Designing a nanobody against an archaeal ArsR family transcriptional regulator

The target was an ArsR family transcriptional regulator from Archaea: MQRKKYHPDAYLERKRNVIRGLKARTKILEVMGRANALTIKEVSGLAVLSYSTSRHHLRLLEDEQIVKRKGKRPYKWKITGKGQKRLNQLS

The starting nanobody, numbered sequentially rather than by an antibody scheme, was: EVQLVESGGGLVQPGRSLTLSCAASGFTFSDAIMGWYRQAPGKQRELVAAIYGDVTSYADSVKGRFTISRDNAKNSIYLQMNSLRPEDTALYYCAAIERKTDVIYWGQGTQVTVSS

Here is the predicted structure of the unmutated complex.
Amino acid sequence: MQRKKYHPDAYLERKRNVIRGLKARTKILEVMGRANALTIKEVSGLAVLSYSTSRHHLRLLEDEQIVKRKGKRPYKWKITGKGQKRLNQLS
Amino acid sequence: EVQLVESGGGLVQPGRSLTLSCAASGFTFSDAIMGWYRQAPGKQRELVAAIYGDVTSYADSVKGRFTISRDNAKNSIYLQMNSLRPEDTALYYCAAIERKTDVIYWGQGTQVTVSS
Repeated sequence: MQRKKYHPDAYLERKRNVIRGLKARTKILEVMGRANALTIKEVSGLAVLSYSTSRHHLRLLEDEQIVKRKGKRPYKWKITGKGQKRLNQLS
Repeated sequence: EVQLVESGGGLVQPGRSLTLSCAASGFTFSDAIMGWYRQAPGKQRELVAAIYGDVTSYADSVKGRFTISRDNAKNSIYLQMNSLRPEDTALYYCAAIERKTDVIYWGQGTQVTVSS
């Protein structure tokens, strides 16, 4: 039996959720929950993920409205109200 | 002028420990995302550990063995590397992402060699 170790918002509704993707999105959501409004470079640098992996998963989360980008380039990414609701349910 | 100066590298036997240091200047240290990267010969540079405020993160390959820390009074970050393995052999770089500009700055690196 595998223990649940992943952020609930890391599970995408429209995609197959494999462990590698769940780990990456969990890292992203955890750092975004503690550091407000991050660029892709900042997400990559703080979550310890490659830039391409970070961009890929931020786009997947955006497609499901869990995060959004704001401002002008370089865009800052933040957790939406949908994402914040799920993050609070973890505690 | 931004400067990142690494130190503490060297040749050590497997299972031993090293502490890397990085002294930073030329930007607001408390507002930067700081990190340690490494690059082994023939491989791509990879992020090892990162710190911003009290938030820390680690690559899976070093979690539990390496610890990143910061000293704001000295504008420095550190990497305590325990239980070193030959696969940890690499040139280790300090890096800073300045949040106001989204620019990343790099040090010149310090070599860590883990060999019998």

All structures and effects on binding were computed rather than measured, and reflect how a structure prediction model judged each interface.

The first mutant changed Ser57 to Ala in the nanobody's CDR2. The serine had hydrogen-bonded to the backbone of target Leu46 and rested against Ala47 and Val48. Predicted affinity fell, and the parent sequence was kept. The mutant could not be placed reliably on the target, but a methyl group was plausibly a poor substitute for a hydroxyl beside exposed backbone.

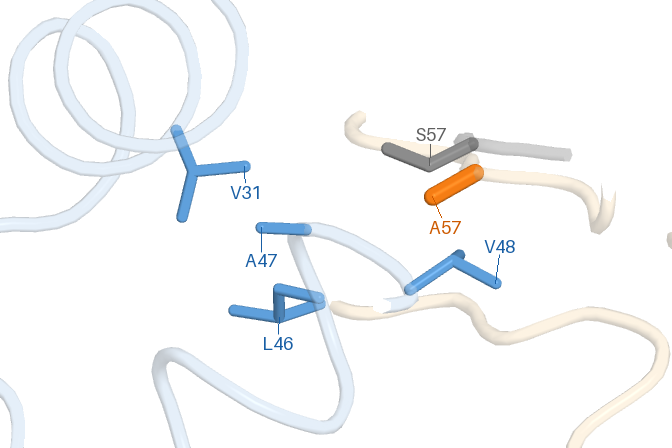
Ser57 to Ala near target Leu46, Ala47 and Val48, with the old side chain gray, the new one orange and target residues blue. Each close-up shows one of several predicted models, with close polar atoms joined by dashes; a bond that most other predictions lack is treated as absent in the text.

Val55 to Ile enlarged a CDR2 side chain that touched target Val31, Arg34 and Leu46. Predicted affinity rose, and this mutant became the parent sequence. Isoleucine kept Arg34 and Leu46 and reached Ala35 in place of Val31. Its extra carbon probably fitted this largely nonpolar patch better.

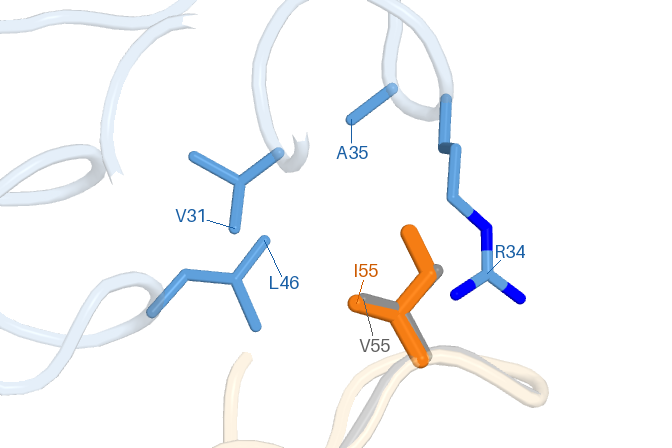
Val55 to Ile beside target Val31, Arg34, Ala35 and Leu46.

The next mutant combined Tyr52 to Trp, Asp54 to Glu, Ile55 to Val and Arg99 to Gln. On the target, Tyr52 and Ile55 had covered Ala35 and Leu46, and Asp54 had formed a salt bridge with Arg34. Arg99, in CDR3, had paired with target Glu42 and hydrogen-bonded to the backbone of Asn36 and Ala37. Predicted binding was greatly reduced, and no dependable complex emerged. Losing the arginine's charge may have contributed, although the replacements could not be judged separately.

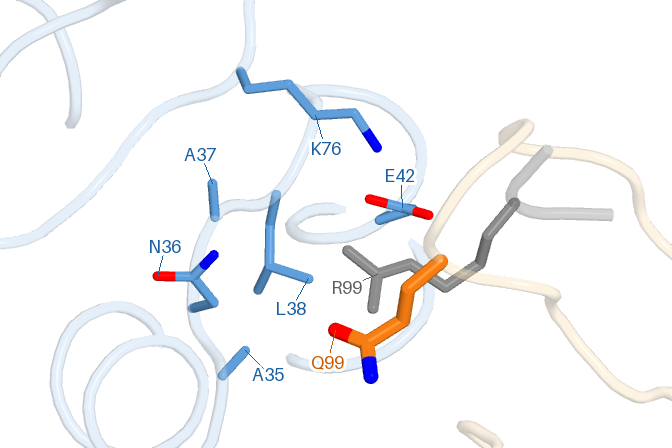
Arg99 to Gln near target Asn36, Ala37, Glu42 and Lys76.

Ile51 to Asp, Tyr52 to Asn, Arg99 to Lys and Asp102 to Ser were tried together. Ile51 had only grazed target Leu46, while Tyr52 lay against it and Arg99 paired with target Glu42. Asp102, in CDR3, had a salt bridge to target Lys41, a hydrogen bond to Thr39 and contact with Pro74. Predicted affinity decreased sharply. The binding arrangement was uncertain, but removing an aromatic contact and a charge pair at once could have undermined both loops.

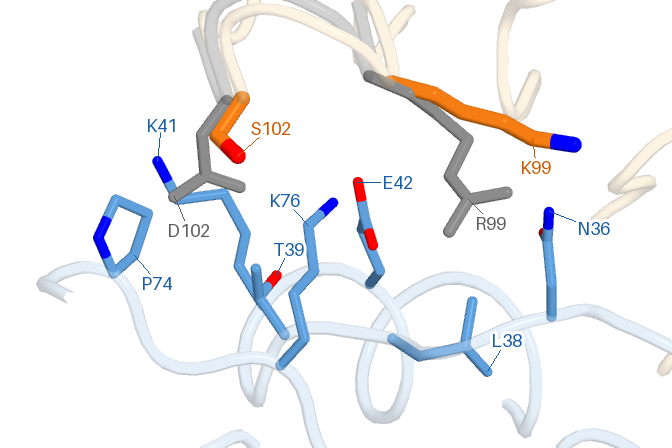
Asp102 to Ser and Arg99 to Lys, laid onto the parent's pose, near target Thr39, Lys41, Glu42 and Pro74.

Ser57 to Val put a branched hydrocarbon where the serine had bonded to the backbone of target Leu46. The replacement was predicted to impair binding. Valine touched target Leu46 and Val48 but could not make that bond. Elsewhere, nanobody Ile104 gained contact with target Lys41, while Ala50 and Ile55 lost target Leu46 and framework Asp60 lost its salt bridge to target Lys27. As with alanine, a nonpolar side chain seemed ill suited to this spot.

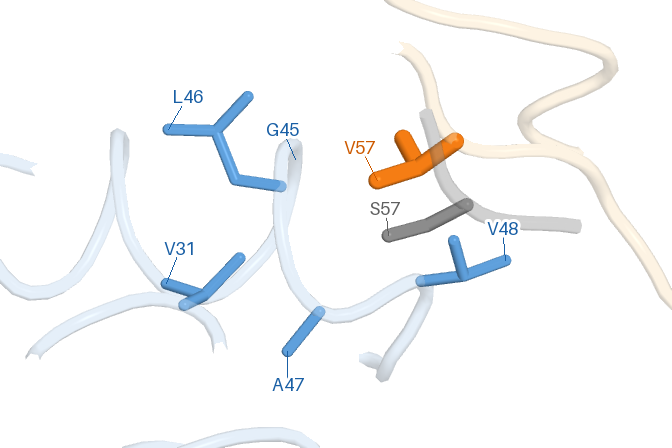
Ser57 to Val beside target Gly45, Leu46, Ala47 and Val48.

Ile51 to Leu altered a CDR2 residue with only marginal contact to target Leu46. Predicted affinity decreased. Leucine was just as peripheral, so the contacts did not explain the result.

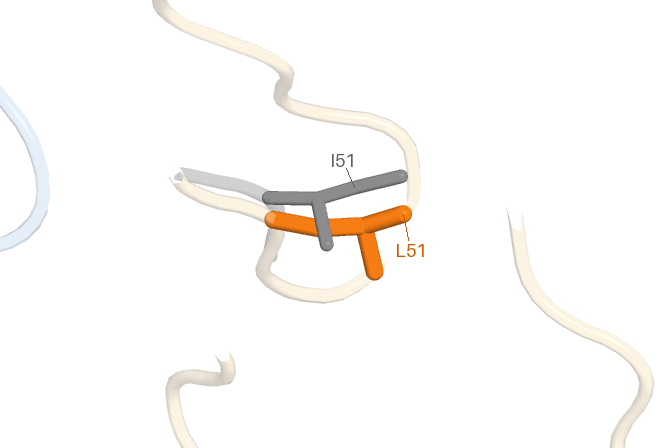
Ile51 to Leu, with no target residue near enough to be drawn.

Asp54 to Leu replaced the CDR2 residue that held target Arg34 through a salt bridge and a backbone hydrogen bond. Predicted binding was reduced. Leucine made neither interaction and merely brushed the arginine, which suggested that the charge pair had been useful in this parent sequence.

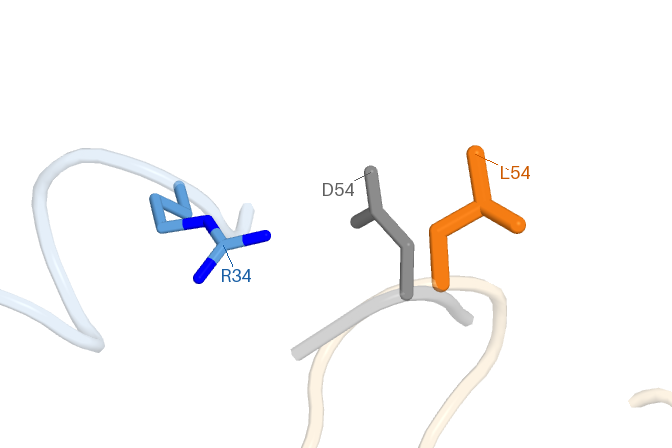
Asp54 to Leu beside target Arg34.

Another mutant carried Ile51 to Tyr, Asp54 to Tyr, Ala59 to Met and Asp102 to Gln. Ile51 and Ala59 had lain at the fringes of target Leu46 and Val48, while the two aspartates paired with target Arg34 and Lys41. Predicted affinity fell steeply, and the model found no convincing placement. Neutralizing both acids was a plausible cause, though the added bulk could also have mattered.

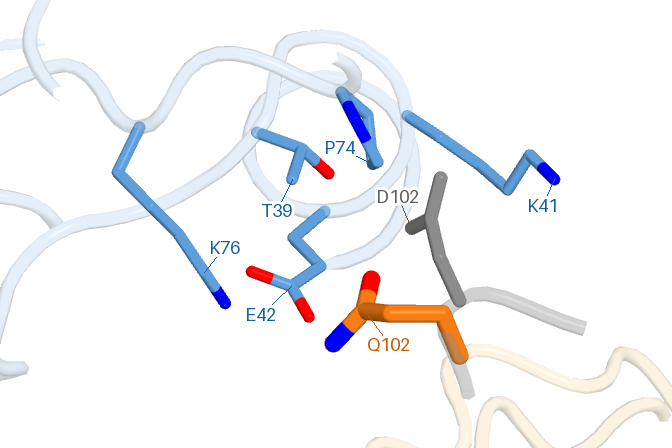
Asp102 to Gln, laid onto the parent's pose, near target Thr39, Lys41, Glu42 and Pro74.

Tyr52 to Phe, Asp54 to Thr, Ile97 to Val and Asp102 to Gly came next. Tyr52 had touched target Ala35 and Leu46, Ile97 in CDR3 had leaned on target Lys41 and Glu42, and both aspartates had made their salt bridges. The set was predicted to diminish binding severely. With no trustworthy structure the cause stayed open, but the same two negative charges had again been removed.

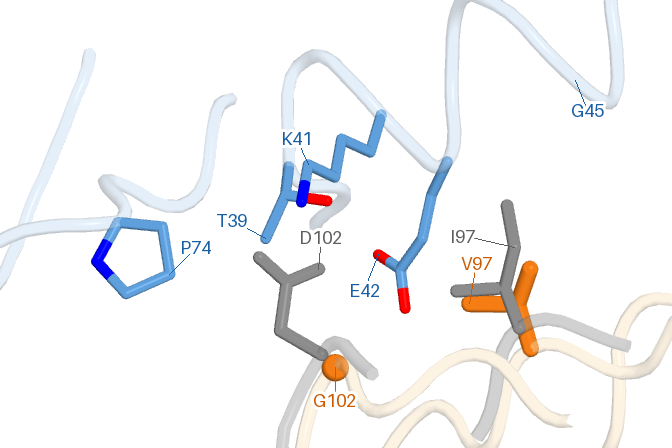
Asp102 to Gly and Ile97 to Val near target Thr39, Lys41, Glu42 and Pro74.

In CDR1, Ile33 to Met changed a side chain lying against target Glu42 and Leu46. Predicted affinity increased, and Met33 joined Ile55 in the parent sequence. Methionine kept both contacts and added target Gly45, probably because its longer, unbranched chain could follow the helix surface. Nanobody Tyr52 also reached target Leu38, and Ser57 gained a hydrogen bond to the backbone of target Gly45 and contact with Leu46. These gains apparently outweighed Ala50 and Ile55 slipping off target Leu46 and the loss of the nanobody's Asp60 salt bridge.

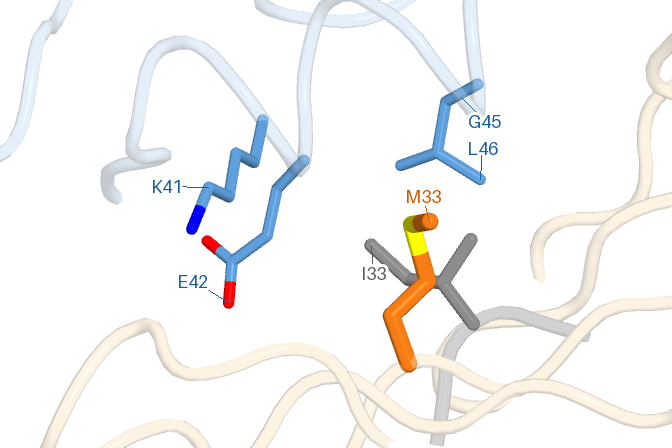
Ile33 to Met beside target Lys41, Glu42, Gly45 and Leu46.

Ala50 to Glu, Asp54 to Ser, Ile55 to Leu and Ser57 to Thr all lay in CDR2. Ala50 had skimmed target Gly45 and Leu46, whose backbone Ser57 bonded to. Ile55 had rested on target Arg34 and Ala35, while Asp54 now scarcely reached Arg34. Predicted binding was much reduced, with no reliable complex. A glutamate crowded against the nonpolar face of the helix might have been costly, but no mutant tested it alone.

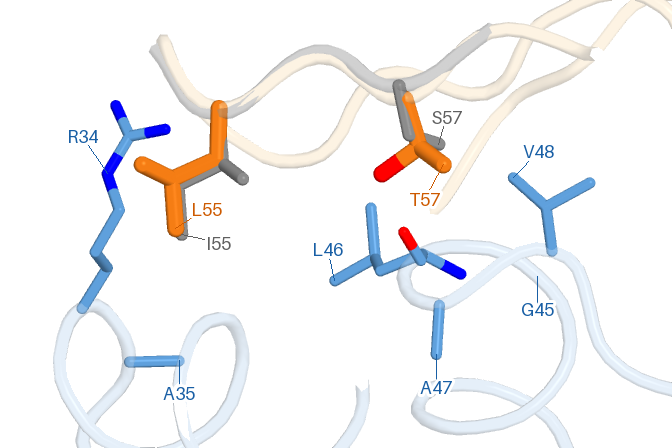
Ser57 to Thr and Ile55 to Leu, laid onto the parent's pose, near target Arg34, Ala35, Gly45 and Leu46.

Asp102 to Val changed a residue that touched target Thr39, Lys41 and Pro74, with a hydrogen bond to Thr39 and a backbone hydrogen bond to Lys41. Predicted affinity fell a long way. Valine retained the backbone bond and still met Thr39 and Pro74, but lost the bond to Thr39 and the close fit against Lys41. The likely problem was a hydrocarbon replacing a negative charge beside a positive lysine, even though this parent showed no salt bridge there.

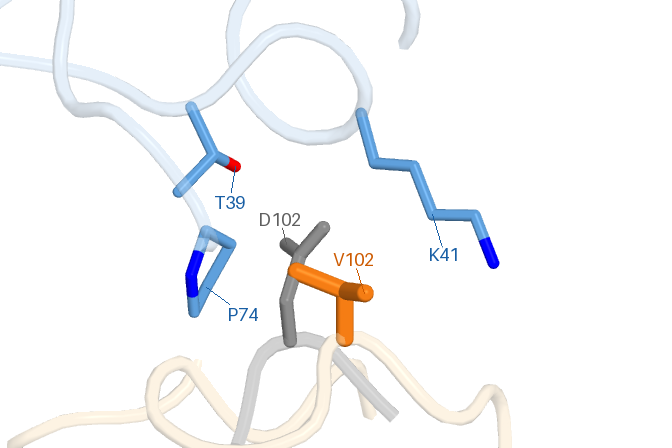
Asp102 to Val beside target Thr39, Lys41 and Pro74.

Ala32 to Asn involved a CDR1 residue with no lasting target contact. Predicted binding was essentially unchanged, and the parent sequence stayed. Asparagine found no partner either. Nanobody Asp102 lost its hydrogen bond and contact with target Thr39 at no evident cost, suggesting that its value lay more with Lys41.

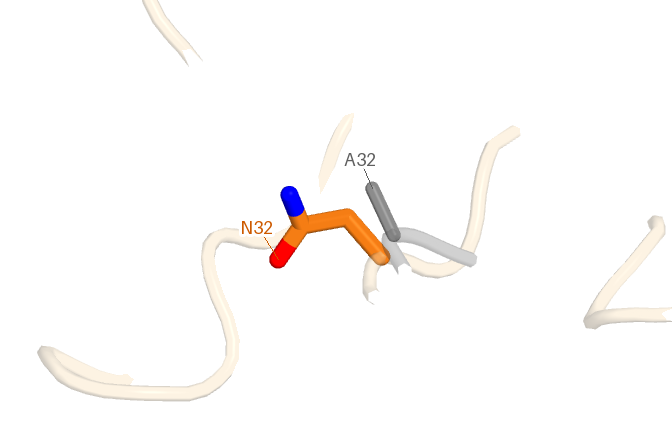
Ala32 to Asn, with no target residue within drawing range.

Ser57 to Gly was then combined with Lys100 to Glu, Val103 to Asp and Ile104 to Thr. Ser57 had bonded to the backbone of target Gly45 and Leu46. In CDR3, Lys100 had grazed target Pro74, and Val103 and Ile104 had grazed target Lys41. The combination was predicted to improve binding, and all four replacements entered the parent sequence.

Thr104 now hydrogen-bonded to target Lys41, Glu100 lay at the edge of target Arg73, Pro74 and Lys76, and Asp103 had no steady partner. Gly57 gave up the serine's bonds, but nanobody Ala50 and Ile55 settled onto target Gly45 and Leu46, and Asp54 regained its backbone bond to target Arg34. Asp102 let go of target Thr39. A more acidic CDR3 probably suited this basic region, and glycine may have let CDR2 sit closer, but no single replacement could be credited.

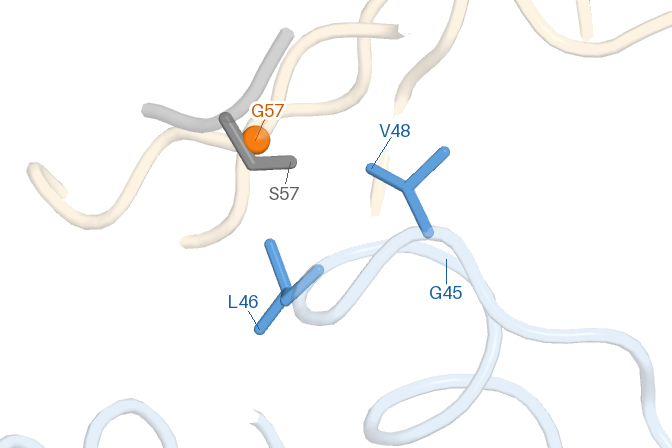
Ser57 to Gly beside target Gly45, Leu46 and Val48.

Asp54 to Gln, Ile55 to Gln, Gly57 to Leu and Arg99 to Asn followed. Asp54 had bonded to target Arg34, Ile55 had covered target Arg34, Ala35 and Leu46, and Gly57 had lain near target Leu46 and Val48. Arg99 had engaged target Ala37, Glu42 and Lys76. Predicted affinity decreased greatly, and the nanobody could not be positioned with confidence. The lost salt bridge, a polar residue at 55 and bulk at 57 were all possible causes.

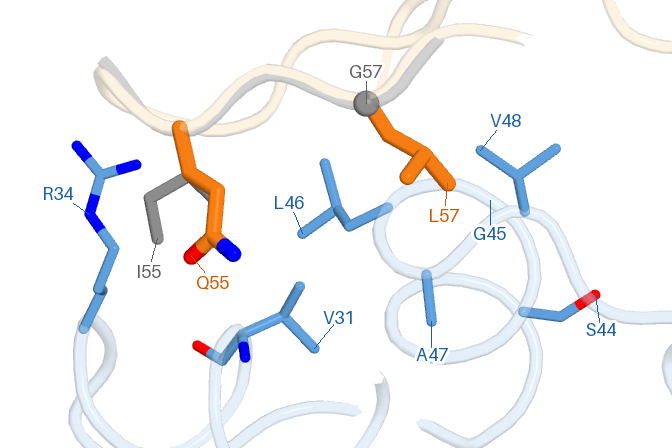
Ile55 to Gln and Gly57 to Leu, laid onto the parent's pose, near target Arg34, Ala35, Leu46 and Val48.

Gly53 to Arg added a long, charged side chain at a CDR2 position that had no steady contact. Predicted affinity hardly moved, and glycine was retained. The arginine also stayed clear of the target, presumably facing solvent.

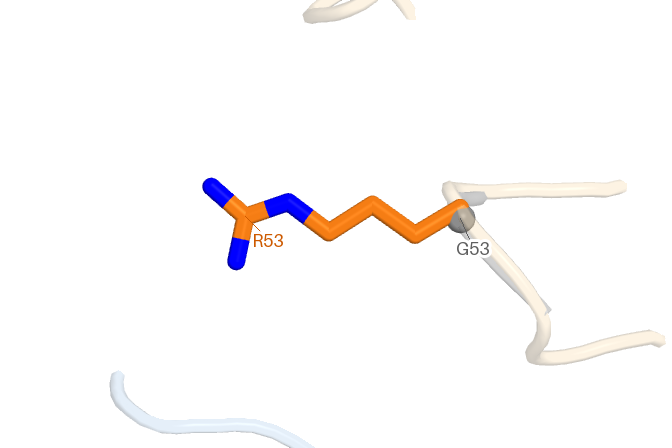
Gly53 to Arg, with no target residue close enough to appear.

Asp31 to Ala, Tyr52 to Phe, Asp54 to Thr and Ile97 to Val were made together. Asp31 had no regular partner, Tyr52 had touched target Leu38 and Leu46, Asp54 had its backbone bond to target Arg34, and Ile97 had rested on target Lys41. Predicted binding was about the same, so none was carried forward. Phe52 kept the ring's contacts and added target Glu42, Val97 still met target Lys41, and Ala31 and Thr54 made no stable contact. Asp54 may have mattered less once its salt bridge was gone. Three of these replacements had appeared in the much poorer mutant with Asp102 to Gly, which cast suspicion on that glycine, although the parent sequences differed.

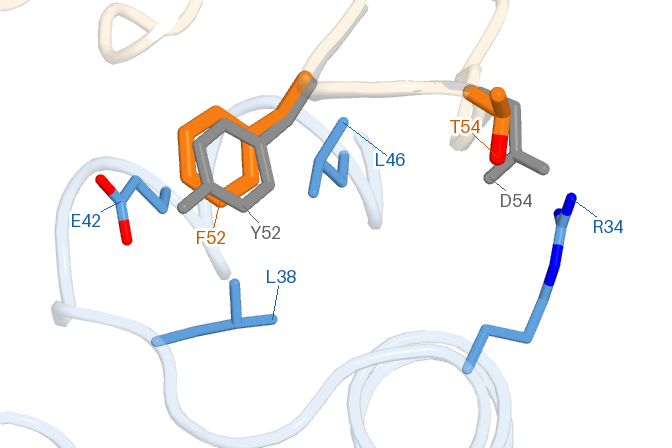
Tyr52 to Phe and Asp54 to Thr near target Arg34, Leu38, Glu42 and Leu46.

A further mutant joined Met33 to Leu, Ile55 to Val, Tyr58 to Arg and Ala59 to Arg. Met33 had spanned target Glu42, Gly45 and Leu46, Ile55 had covered target Arg34, Ala35 and Leu46, and the other two had brushed target Val48. Predicted affinity held roughly level, and the parent sequence remained. Leu33 lost target Gly45, Val55 lost target Ala35, and the arginines stayed peripheral. Nanobody Tyr52 gained target Glu42, while Asp54 lost its backbone bond. Keeping hydrophobic cover on target Leu46 may have sufficed, though opposing effects could also have cancelled.

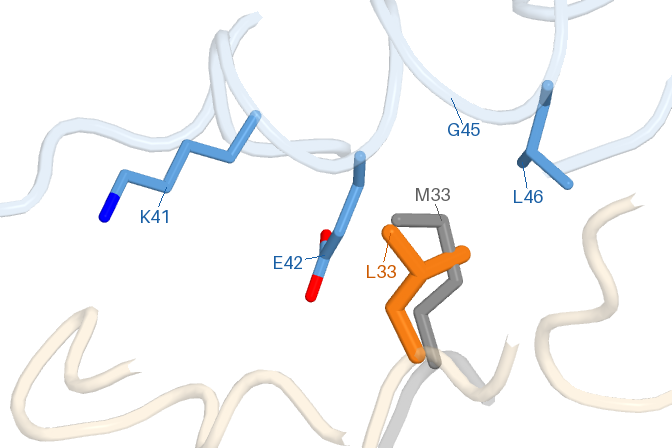
Met33 to Leu beside target Lys41, Glu42, Gly45 and Leu46.

Tyr52 to Phe, on its own, removed the hydroxyl from the ring lying on target Leu38 and Leu46. Predicted binding was practically unchanged, and tyrosine was kept. Phenylalanine preserved both contacts and added target Glu42, so the hydroxyl appeared dispensable.

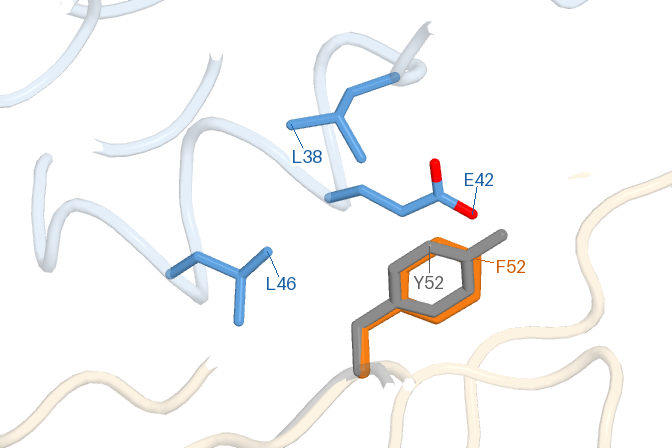
Tyr52 to Phe beside target Leu38, Glu42 and Leu46.

The best design carried Ile33 to Met, Val55 to Ile, Ser57 to Gly, Lys100 to Glu, Val103 to Asp and Ile104 to Thr. Its interface was modelled with confidence, and its predicted binding was greatly improved over the start.

Its sequence was: EVQLVESGGGLVQPGRSLTLSCAASGFTFSDAMMGWYRQAPGKQRELVAAIYGDITGYADSVKGRFTISRDNAKNSIYLQMNSLRPEDTALYYCAAIERETDDTYWGQGTQVTVSS

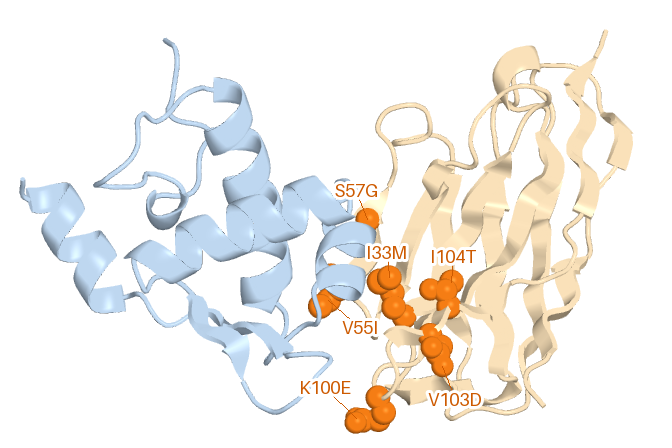
The whole final complex, with the target pale blue, the nanobody pale orange and side chains that differ from the start as orange spheres.

Overall, the predictions favored hydrophobic cover around target Leu46. Nanobody Met33, an aromatic ring at 52 and Ile55 supplied it, while Ala50 and framework Leu47 lay against target Gly45, with Leu47 also reaching Val48. Methionine at 33 and isoleucine at 55 each raised predicted affinity alone, and either tyrosine or phenylalanine served at 52. Position 57 suited serine, or glycine in the company of the CDR3 replacements.

In CDR3, the predictions favored complementary charge and hydrogen bonding: Arg99 against target Glu42 and the Ala37 backbone, and Asp102 and Thr104 around target Lys41, with an aliphatic residue at 97 alongside. Asp102 had the clearest support, whereas Arg99, Thr104 and the added acids were tested only in combinations. The predictions argued against removing the acid at 102, putting alanine or valine at 57, or placing leucine at 51 or 54, and every mutant that replaced Arg99 was predicted to bind far less well.